# Binding a FeoA-like domain with a nanobody

A glycine, the one residue without a side chain, sits on a strand running through the binding site of this target, a ferrous iron transporter FeoA-like domain-containing protein from an unclassified member of the Verrucomicrobiota. Nonpolar residues lie near it, and several arginines border the site. All structures and binding outcomes described here are computed, and none comes from an assay.

Target sequence: MKRSNKETCCASAARRRLNELPSGSRGVVHHIETAETALHRLMAMGLCVGREIKVVRQGNPLILGLLGARIGVSSRLAHHVVVQPSCCGSTRDCQS

Starting nanobody: EVQLVESGGGLVQPGGSLRLSCAASGRTSSIQYMAWFRQAPGQEREFVAGIILSGGRRLYADSVRGRFTNSRDNSKNTLYLQMNSLRAEDTAVYYCAADEMFIVNQFERASGFDYWGQGTLVTVSS

The predicted pose of the binder on its target:
């Protein structure tokens, strides 16, 4: 549940769009807003709800780390992928 | 929407040259990768050349390396393929393709490109 600890930023940091996370970030896919053909291809490669991903390099293209592959993705496509940032340690649940 | 229109195909003798053009229009700012593919009758489409737009890195199939040159117009939105030292085996319909994504180290796959032109025929015949 809620924690008053200063280190609770992960859960309270809200879900973010993939193109808003800084380079080097990790996160878990929360949902994908649209079924565009290119996003469908990413989903077929394993970009699905619950999948951990890495922003190898932010930009246009964003270089996405997914299941050991690196994929250049336009910032426009990345905007439609909503991610829960993986900033929390093992000792606490994050909160909003 | 992105539209791609190829031009410049034709009949040429072995050893000759042609320059293909691909004019892109529409929402071109989201394109990350453009490529040329070709398809001979009864064959799968095969990668010929590509360019990663953000850094200008050019990629070539081994069968065309040293003979074909991929380039973009500085005014943007037009991709060129200069084809020199043409051989009968280069006879094919040449397609321009564009994608809003690419897989690092898998640039040569034809499946899954977002946008394709209608193609331009190149015939190399004596």
């Amino acid at each position: 549940m809620k924690r008053s600890n200063k280190e609770t930023c992960c859960a309270s940091a809200a879900r973010r769009r993939l193109n808003e996370l800084p380079s080097g970030s990790r996160g878990v896919v929360h949902h994908i807003e649209t079924a565009e053909t290119a996003l469908h291809r990413l989903m077929a490669m394993g970009l699905c709800v619950g999948r951990e991903i890495k922003v190898v390099r932010q930009g246009n293209p964003l270089i996405l780390g997914l299941l050991g592959a690196r994929i250049g993705v336009s910032s426009r496509l990345a905007h439609h992928v909503v991610v829960q940032p993986s900033c929390c340690g093992s000792t606490r649940d994050c909160q909003s | 929407e992105v539209q791609l229109v190829e031009s410049g195909g034709g009949l040429v003798q072995p050893g000759g040259s042609l320059r293909l053009s691909c004019a892109a229009s529409g929402r071109t700012s989201s394109i990350q990768y453009m490529a040329w593919f070709r398809q001979a009758p009864g064959q799968e489409r095969e990668f010929v050349a590509g360019i990663i737009l953000s850094g200008g890195r050019r990629l070539y199939a081994d069968s065309v390396r040293g003979r074909f040159t991929n380039s973009r117009d500085n005014s943007k939105n037009t991709l060129y393929l200069q084809m020199n030292s043409l051989r009968a085996e280069d006879t094919a319909v040449y397609y321009c393709a564009a994608d809003e994504m690419f897989i690092v180290n898998q640039f040569e796959r034809a499946s899954g490109f977002d946008y394709w032109g209608q193609g331009t025929l190149v015939t190399v015949s004596s």

Residues are numbered sequentially along each chain, without an antibody numbering scheme. The glycine is the target's Gly72, and the nanobody reaches it with its third binding loop, CDR3. Binder residues Glu100, Phe102 and Val104 form backbone hydrogen bonds with the target's Ser74, Gly72 and Arg70, respectively, much as neighboring strands pair in a sheet. Between them, binder Met101 and Ile103 rest against a target helix. Each round makes one or two replacements in the running best, initially this starting design, and is compared with it.

Round 1. Ile103Leu and Gly112Leu, both in CDR3, are together computed to be unfavorable. Leucine at 103 keeps the contact with the target's Met45 and adds one with Ile71, while position 112 still hydrogen-bonds to target Arg41 through its backbone. Elsewhere, the side chain of binder Glu100 loses its hydrogen bond to target Ser74. That loss may outweigh the added packing, but this round cannot separate the two replacements. The starting design remains the running best.

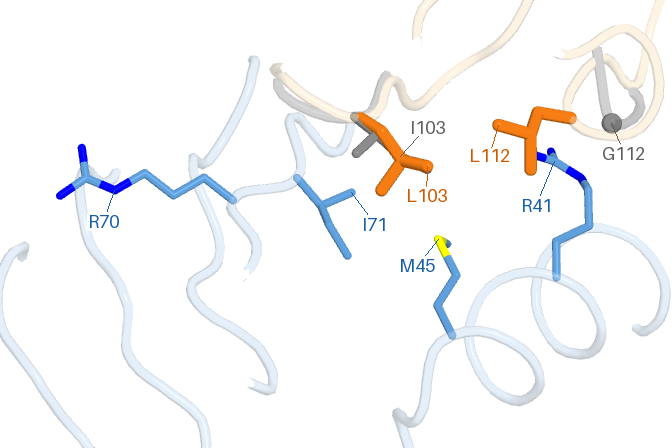
Ile103Leu and Gly112Leu, with old side chains in gray, new ones in orange and the target's Arg41, Met45, Arg70 and Ile71 in blue. These views use one predicted model apiece and draw its polar contacts as dashes; the text goes by what most predictions agree on, which may be fewer bonds.

Round 2. With Phe102Trp, in the middle of the paired stretch of CDR3, the nanobody is predicted to bind more tightly. Phenylalanine lies against the target's Pro61 and Gly72; tryptophan keeps the Gly72 contact and backbone bond but trades Pro61 for Ile63 and Ile71. Binder Ile103 also gains contact with Ile71, while binder Gln32 stops packing against target Asn60. A glycine leaves room above a strand, and the broader ring probably covers this nonpolar patch more fully. Trp102 is carried forward.

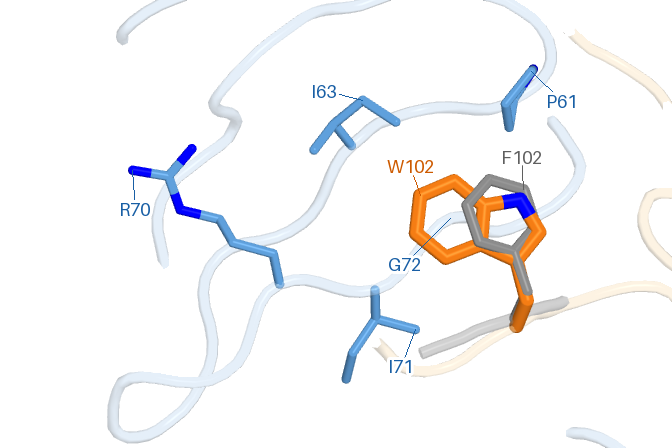
Phe102Trp beside the target's Pro61, Ile63, Ile71 and Gly72.

Round 3. The CDR3 pair Met101Leu and Trp102Ile is strongly disfavored by the calculation. Beforehand, Met101 leans on the target's Arg41 and Leu42, and Trp102 covers Ile63, Ile71 and Gly72. Afterward, the nanobody cannot be placed reliably, so there are no new contacts to read. Exchanging a wide, flat ring for a small branched side chain is a plausible cause, although the change at 101 may contribute. Both are discarded.

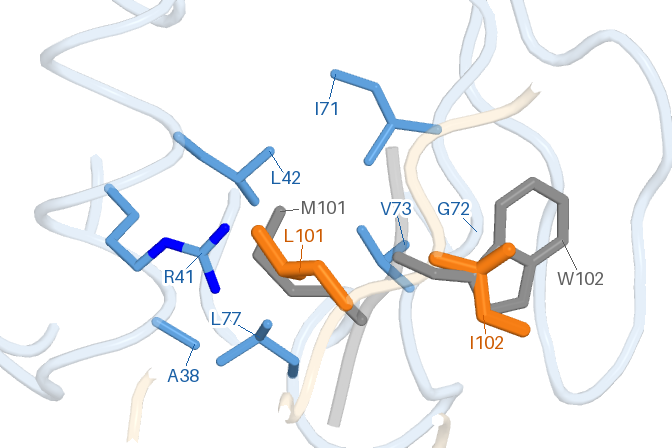
Met101Leu and Trp102Ile near the target's Arg41, Leu42, Ile71 and Gly72.

Round 4. Combining Ile103Phe with Phe113Tyr, again in CDR3, gives a much lower predicted affinity. Ile103 normally fits against the target's Met45 and Ile71, whereas Phe113 has no consistent contact with the target. The variant yields no trustworthy binding arrangement. A rigid ring might crowd position 103, or the new hydroxyl at 113 might disturb the loop, and the pair leaves both possibilities open. The running best stands.

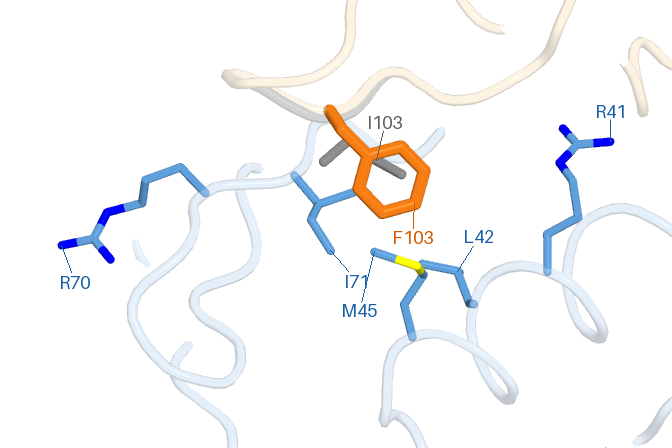
Ile103Phe with the target's Leu42, Met45, Arg70 and Ile71.

Round 5. Val104Ala, at the end of the paired stretch, is expected to help. Alanine makes the same backbone hydrogen bond to the target's Arg70 as valine and still rests against that residue. The contacts therefore do not explain the gain, though they suggest that valine's extra carbons are dispensable here. Ala104 joins the running best.

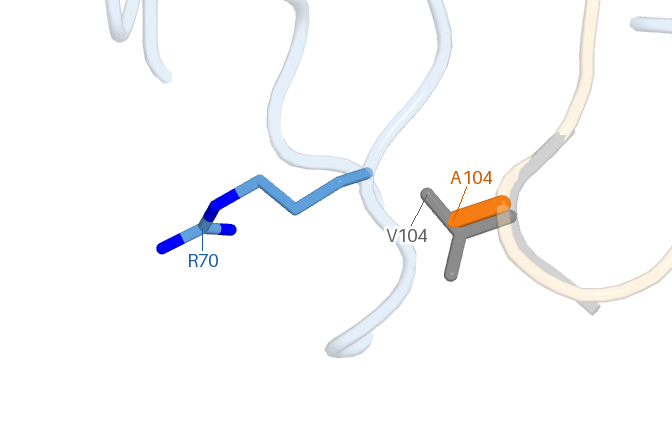
Val104Ala next to the target's Arg70.

Round 6. Replacing a tyrosine late in CDR3, Tyr115Leu, leaves predicted affinity about the same. The tyrosine only grazes the target's Arg76, and leucine makes no lasting contact. The neighboring binder residue, Asp114, also loses its salt bridge to target Arg41. Neither interaction seems essential in this design, perhaps because water competes well for charged groups at the edge of an interface. Tyr115 stays.

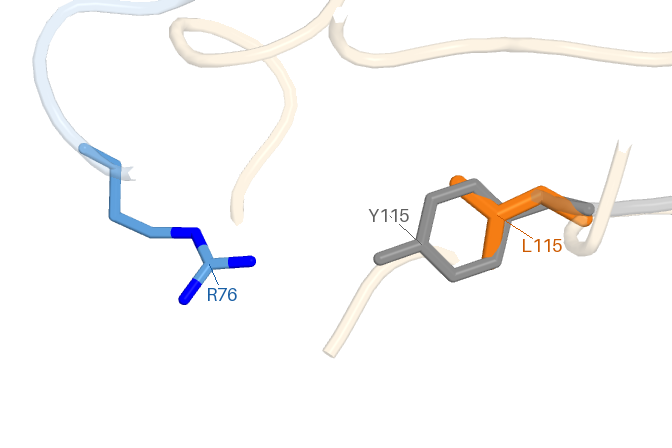
Tyr115Leu and the target's Arg76.

Round 7. Glu100Leu, at the start of the paired stretch, is computed to be highly unfavorable. The glutamate forms a salt bridge with the target's Arg76 and a side-chain hydrogen bond with Ser74. Leucine can make neither, although it keeps the backbone bond to Ser74 and the contact with Leu77. A new contact between binder Met101 and target Val73 does not make up the difference. The carboxylate appears to be what matters, with two polar partners ready to receive it, and Glu100 is retained.

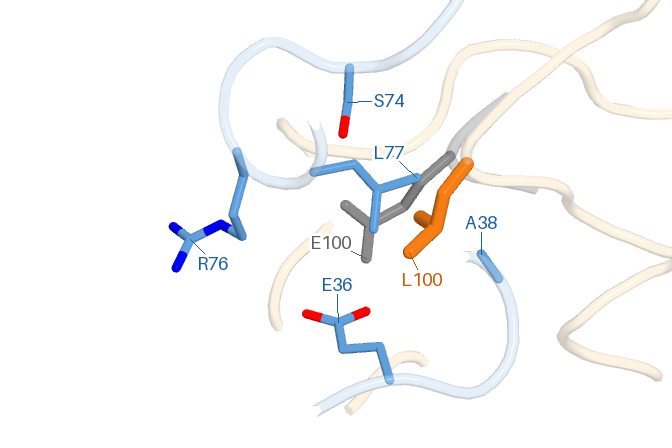
Glu100Leu among the target's Glu36, Ser74, Arg76 and Leu77.

Round 8. When Ser29Asn in CDR1 accompanies Glu100Leu, the design is predicted to bind far more weakly. Position 29 bonds to the target's Asn60 through the backbone, which asparagine preserves. Leu100 again lacks the Arg76 salt bridge and the side-chain bond to Ser74, and a new hydrogen bond from binder Tyr115 to Arg76 brings no rescue. Since Glu100Leu alone carries a large predicted penalty, little can be inferred about Asn29. Neither replacement is kept.

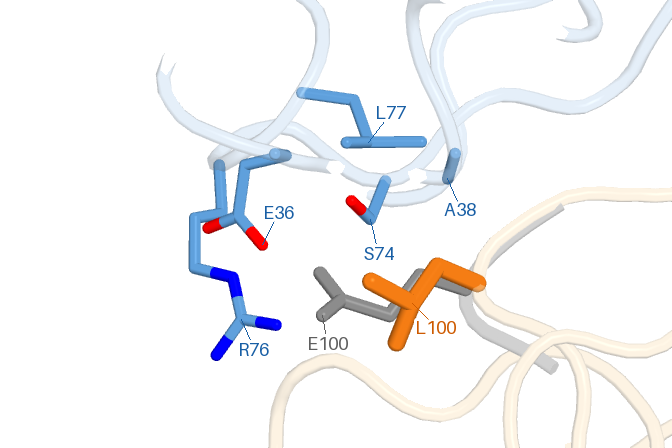
Glu100Leu near the target's Ser74, Arg76 and Leu77.

Round 9. Gln32Tyr in CDR1 and Gly112Asp in CDR3 are jointly expected to hurt a great deal. Gln32 hydrogen-bonds to the target's Asn60 and sits against Pro61 and Ser74, while the backbone of Gly112 bonds to Arg41. With both replaced, the model settles on no dependable complex. Tyrosine may be too bulky for the glutamine's space, or another acid near binder Asp99 and Asp114 may strain the loop. Neither can be singled out, and the running best is unchanged.

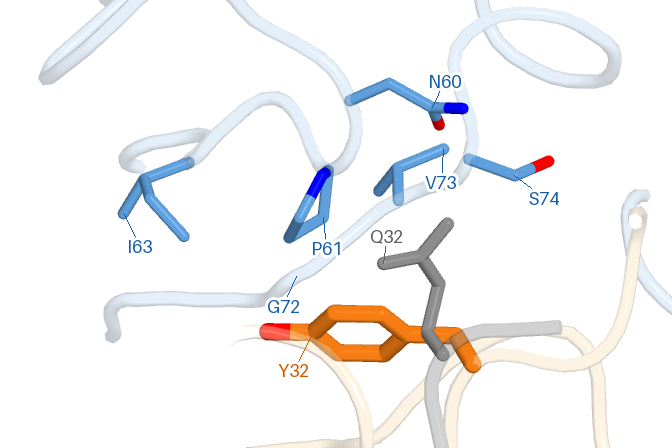
Gln32Tyr beside the target's Asn60, Pro61 and Ser74.

Round 10. Predicted affinity is far lower with Trp102His. The tryptophan's contacts with the target's Ile63, Ile71 and Gly72 give way to a complex too uncertain to interpret. Histidine is aromatic, but it is smaller and much more polar, so it probably makes a poor cover for the two isoleucines. Because it is the only replacement, this round shows that position 102 alone can undo the modelled interface. Trp102 remains.

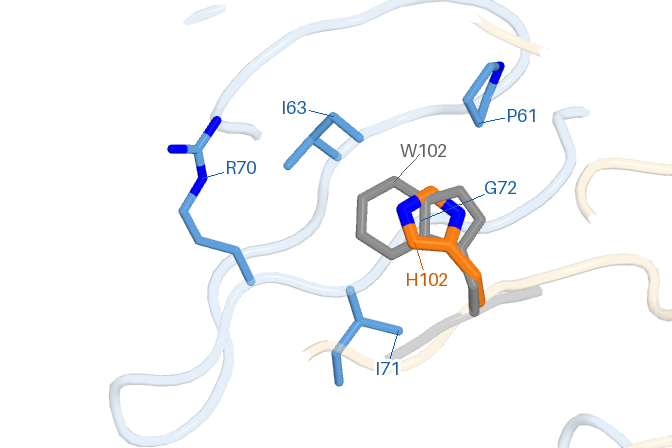
Trp102His with the target's Ile63, Ile71 and Gly72.

Round 11. Trp102Tyr is disfavored by the calculation, though less severely than histidine. Tyrosine preserves the backbone bond and packing at the target's Gly72 but loses Ile63 and Ile71. Phenylalanine also misses those two residues, which suggests that a six-membered ring can sit over the glycine while tryptophan's double ring reaches the nonpolar surface beyond it. The running best keeps tryptophan.

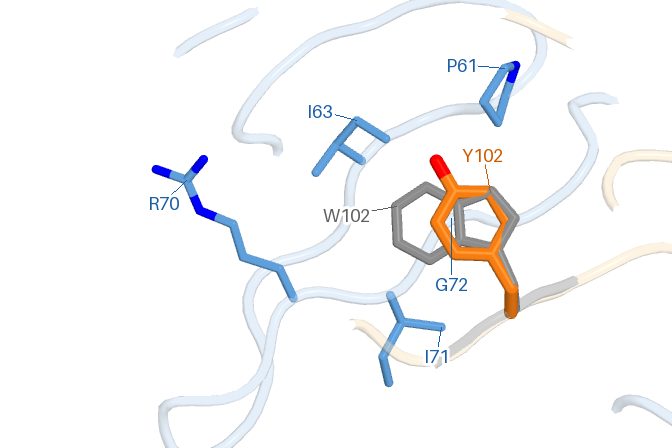
Trp102Tyr near the target's Pro61, Ile63, Ile71 and Gly72.

Round 12. The CDR1 replacement Gln32Lys makes the predicted binding much weaker. Like glutamine, lysine hydrogen-bonds to the target's Asn60 and touches Pro61 and Ser74, and it adds packing against Asn60. Binder Met101 gains contact with target Val73, but binder Ser29 loses its backbone bond to Asn60. These modest shifts hardly account for so large a drop. One possibility is that a positive charge is costly to bury against an arginine-rich site. Gln32 stays.

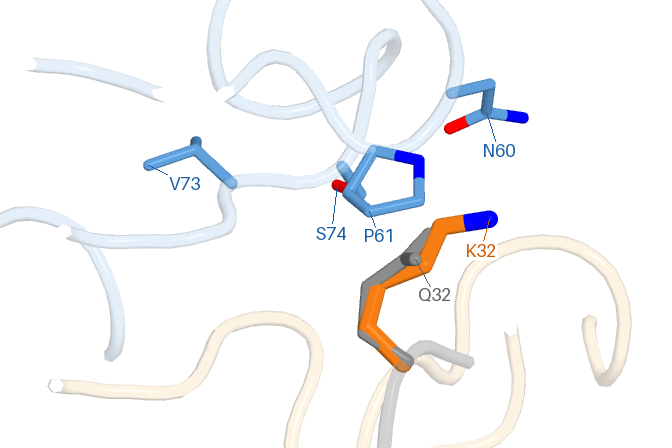
Gln32Lys with the target's Asn60, Pro61, Val73 and Ser74.

Round 13. Gly112Leu, now made alone, is computed to be favorable. The backbone bond to the target's Arg41 persists, and binder Asp114 gains contact with target Thr37. Leucine shows no new packing of its own, so it may act by restricting a loop that glycine leaves flexible. This result casts suspicion on Ile103Leu in round 1, although the design has changed since then. Leu112 is carried forward.

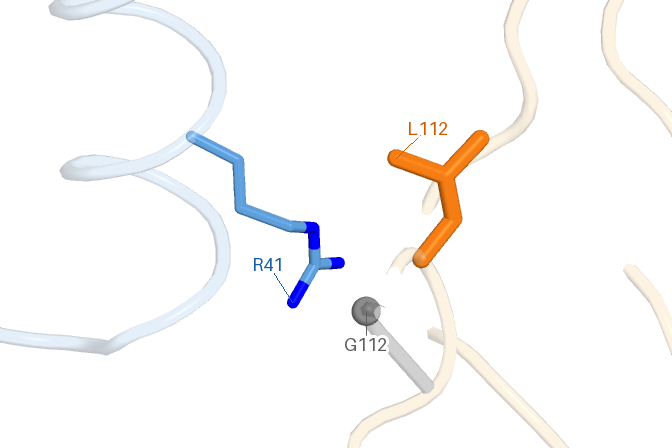
Gly112Leu beside the target's Arg41.

Round 14. Ser54Gln in CDR2, together with Asp99Ser in CDR3, is favored by the calculation. The longer glutamine keeps serine's contact with the target's Pro61 and reaches Arg57 with a hydrogen bond. Ser99 gives up the aspartate's salt bridge to target Arg41, which gains a bond to the backbone of binder Ser111. Binder Gln32 packs against target Asn60 again, and binder Asp114 leaves target Thr37. The Arg57 bond is an appealing explanation, but neither replacement is tested alone. Both enter the running best.

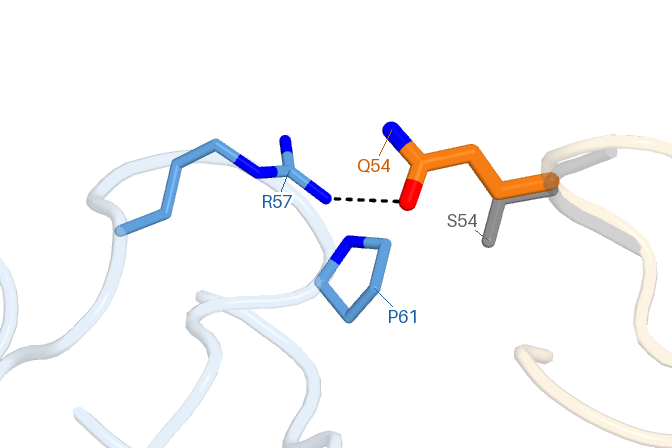
Ser54Gln with the target's Arg57 and Pro61.

Round 15. Phe113Trp, in CDR3, is expected to hurt substantially. Both rings merely brush the target's Arg41, so the contacts offer no explanation. Phe113 may support the loop from within the nanobody, where a larger ring would not fit. That would also be consistent with round 4, whose variant includes tyrosine here. Phenylalanine is retained.

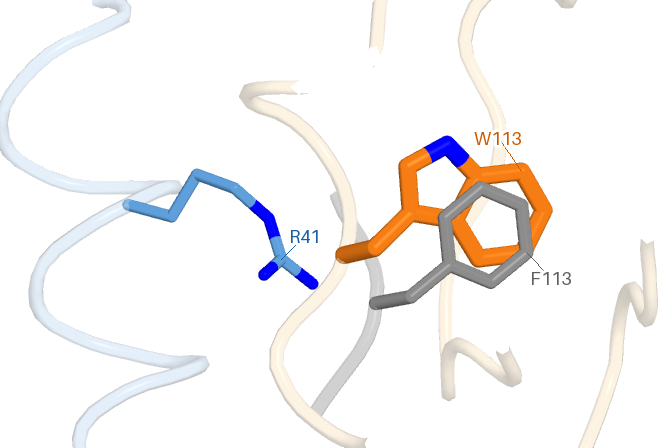
Phe113Trp near the target's Arg41.

Round 16. The calculation is essentially indifferent to Ile103Val. Valine is one carbon smaller but still touches the target's Met45 and Ile71, and binder Leu112 gains contact with target Arg41. Isoleucine and valine both branch next to the backbone, a shape that suits an extended strand and may explain why either serves. With no clear gain, Ile103 stays.

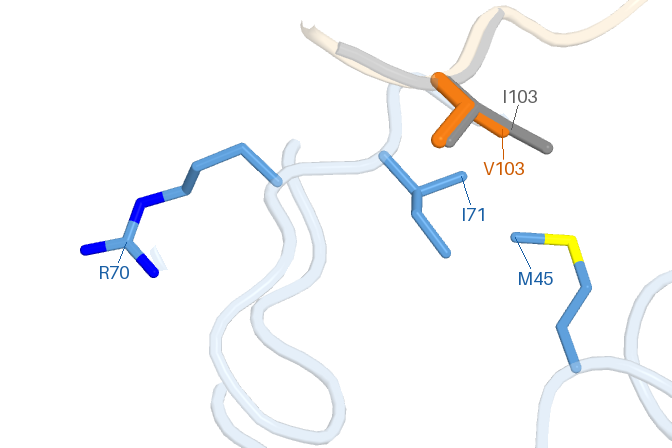
Ile103Val against the target's Met45 and Ile71.

Round 17. Ala104Val restores the original residue and produces little change in predicted affinity. The backbone bond and packing at the target's Arg70 persist, and binder Glu100 adds packing against target Ser74. Alanine's advantage in round 5 thus seems to depend on the rest of the design. The running best keeps Ala104.

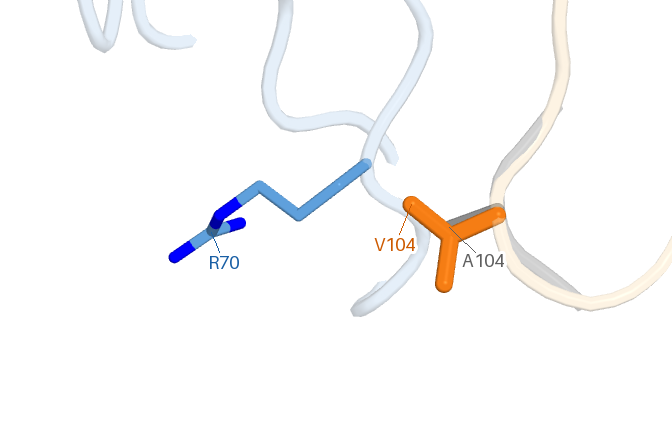
Ala104Val alongside the target's Arg70.

Round 18. With Met101Val, the nanobody is predicted to bind about as tightly as before. The shorter side chain loses contact with the target's Arg41 but keeps Leu42, suggesting that nonpolar contact with the leucine is sufficient. This tolerance also hints that Trp102Ile is the main problem in round 3, though leucine at 101 is never tested alone. Met101 is kept.

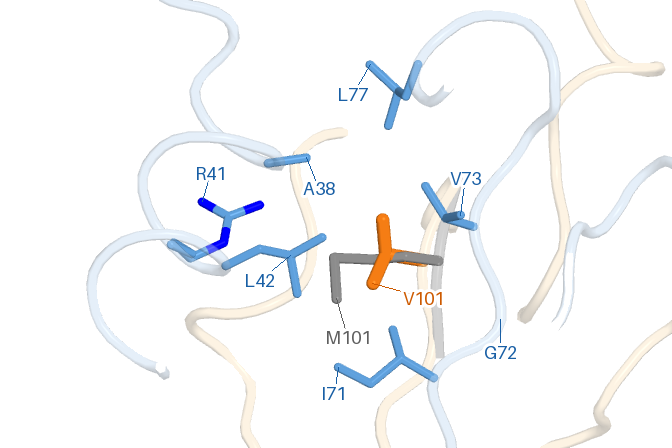
Met101Val near the target's Ala38, Arg41 and Leu42.

The overall best is the design from round 14, carrying Ser54Gln, Asp99Ser, Phe102Trp, Val104Ala and Gly112Leu. Its interface is modelled with confidence, and its predicted affinity is far higher than that of the starting design.

Final nanobody: EVQLVESGGGLVQPGGSLRLSCAASGRTSSIQYMAWFRQAPGQEREFVAGIILQGGRRLYADSVRGRFTNSRDNSKNTLYLQMNSLRAEDTAVYYCAASEMWIANQFERASLFDYWGQGTLVTVSS

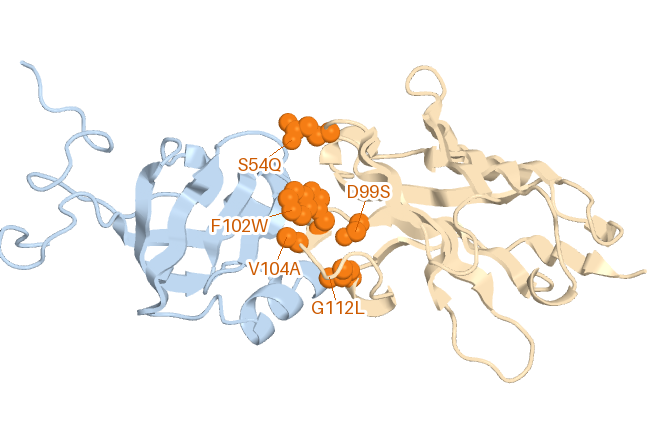
The final complex, with the target in pale blue, the binder in pale orange and side chains that differ from the start as orange spheres.

Against this target, the predictions favor a CDR3 whose backbone pairs with the target's Arg70, Gly72 and Ser74. Two binder side chains stand out: tryptophan at 102, covering target Gly72, Ile63 and Ile71, and glutamate at 100, engaging target Arg76 and Ser74. The neighboring positions accept modest nonpolar residues: methionine or valine at 101 against target Leu42, isoleucine or valine at 103 against target Met45 and Ile71, and alanine or valine at 104.

Around this core, the calculations prefer a neutral glutamine at binder position 32, leucine over glycine at 112, and phenylalanine at 113. Gln54, reaching target Arg57, is favored in combination with Ser99, and individual salt bridges to target Arg41 appear dispensable. The predictions argue against smaller or more polar rings at 102, trading the acid at 100 for leucine, lysine at 32, and tryptophan at 113.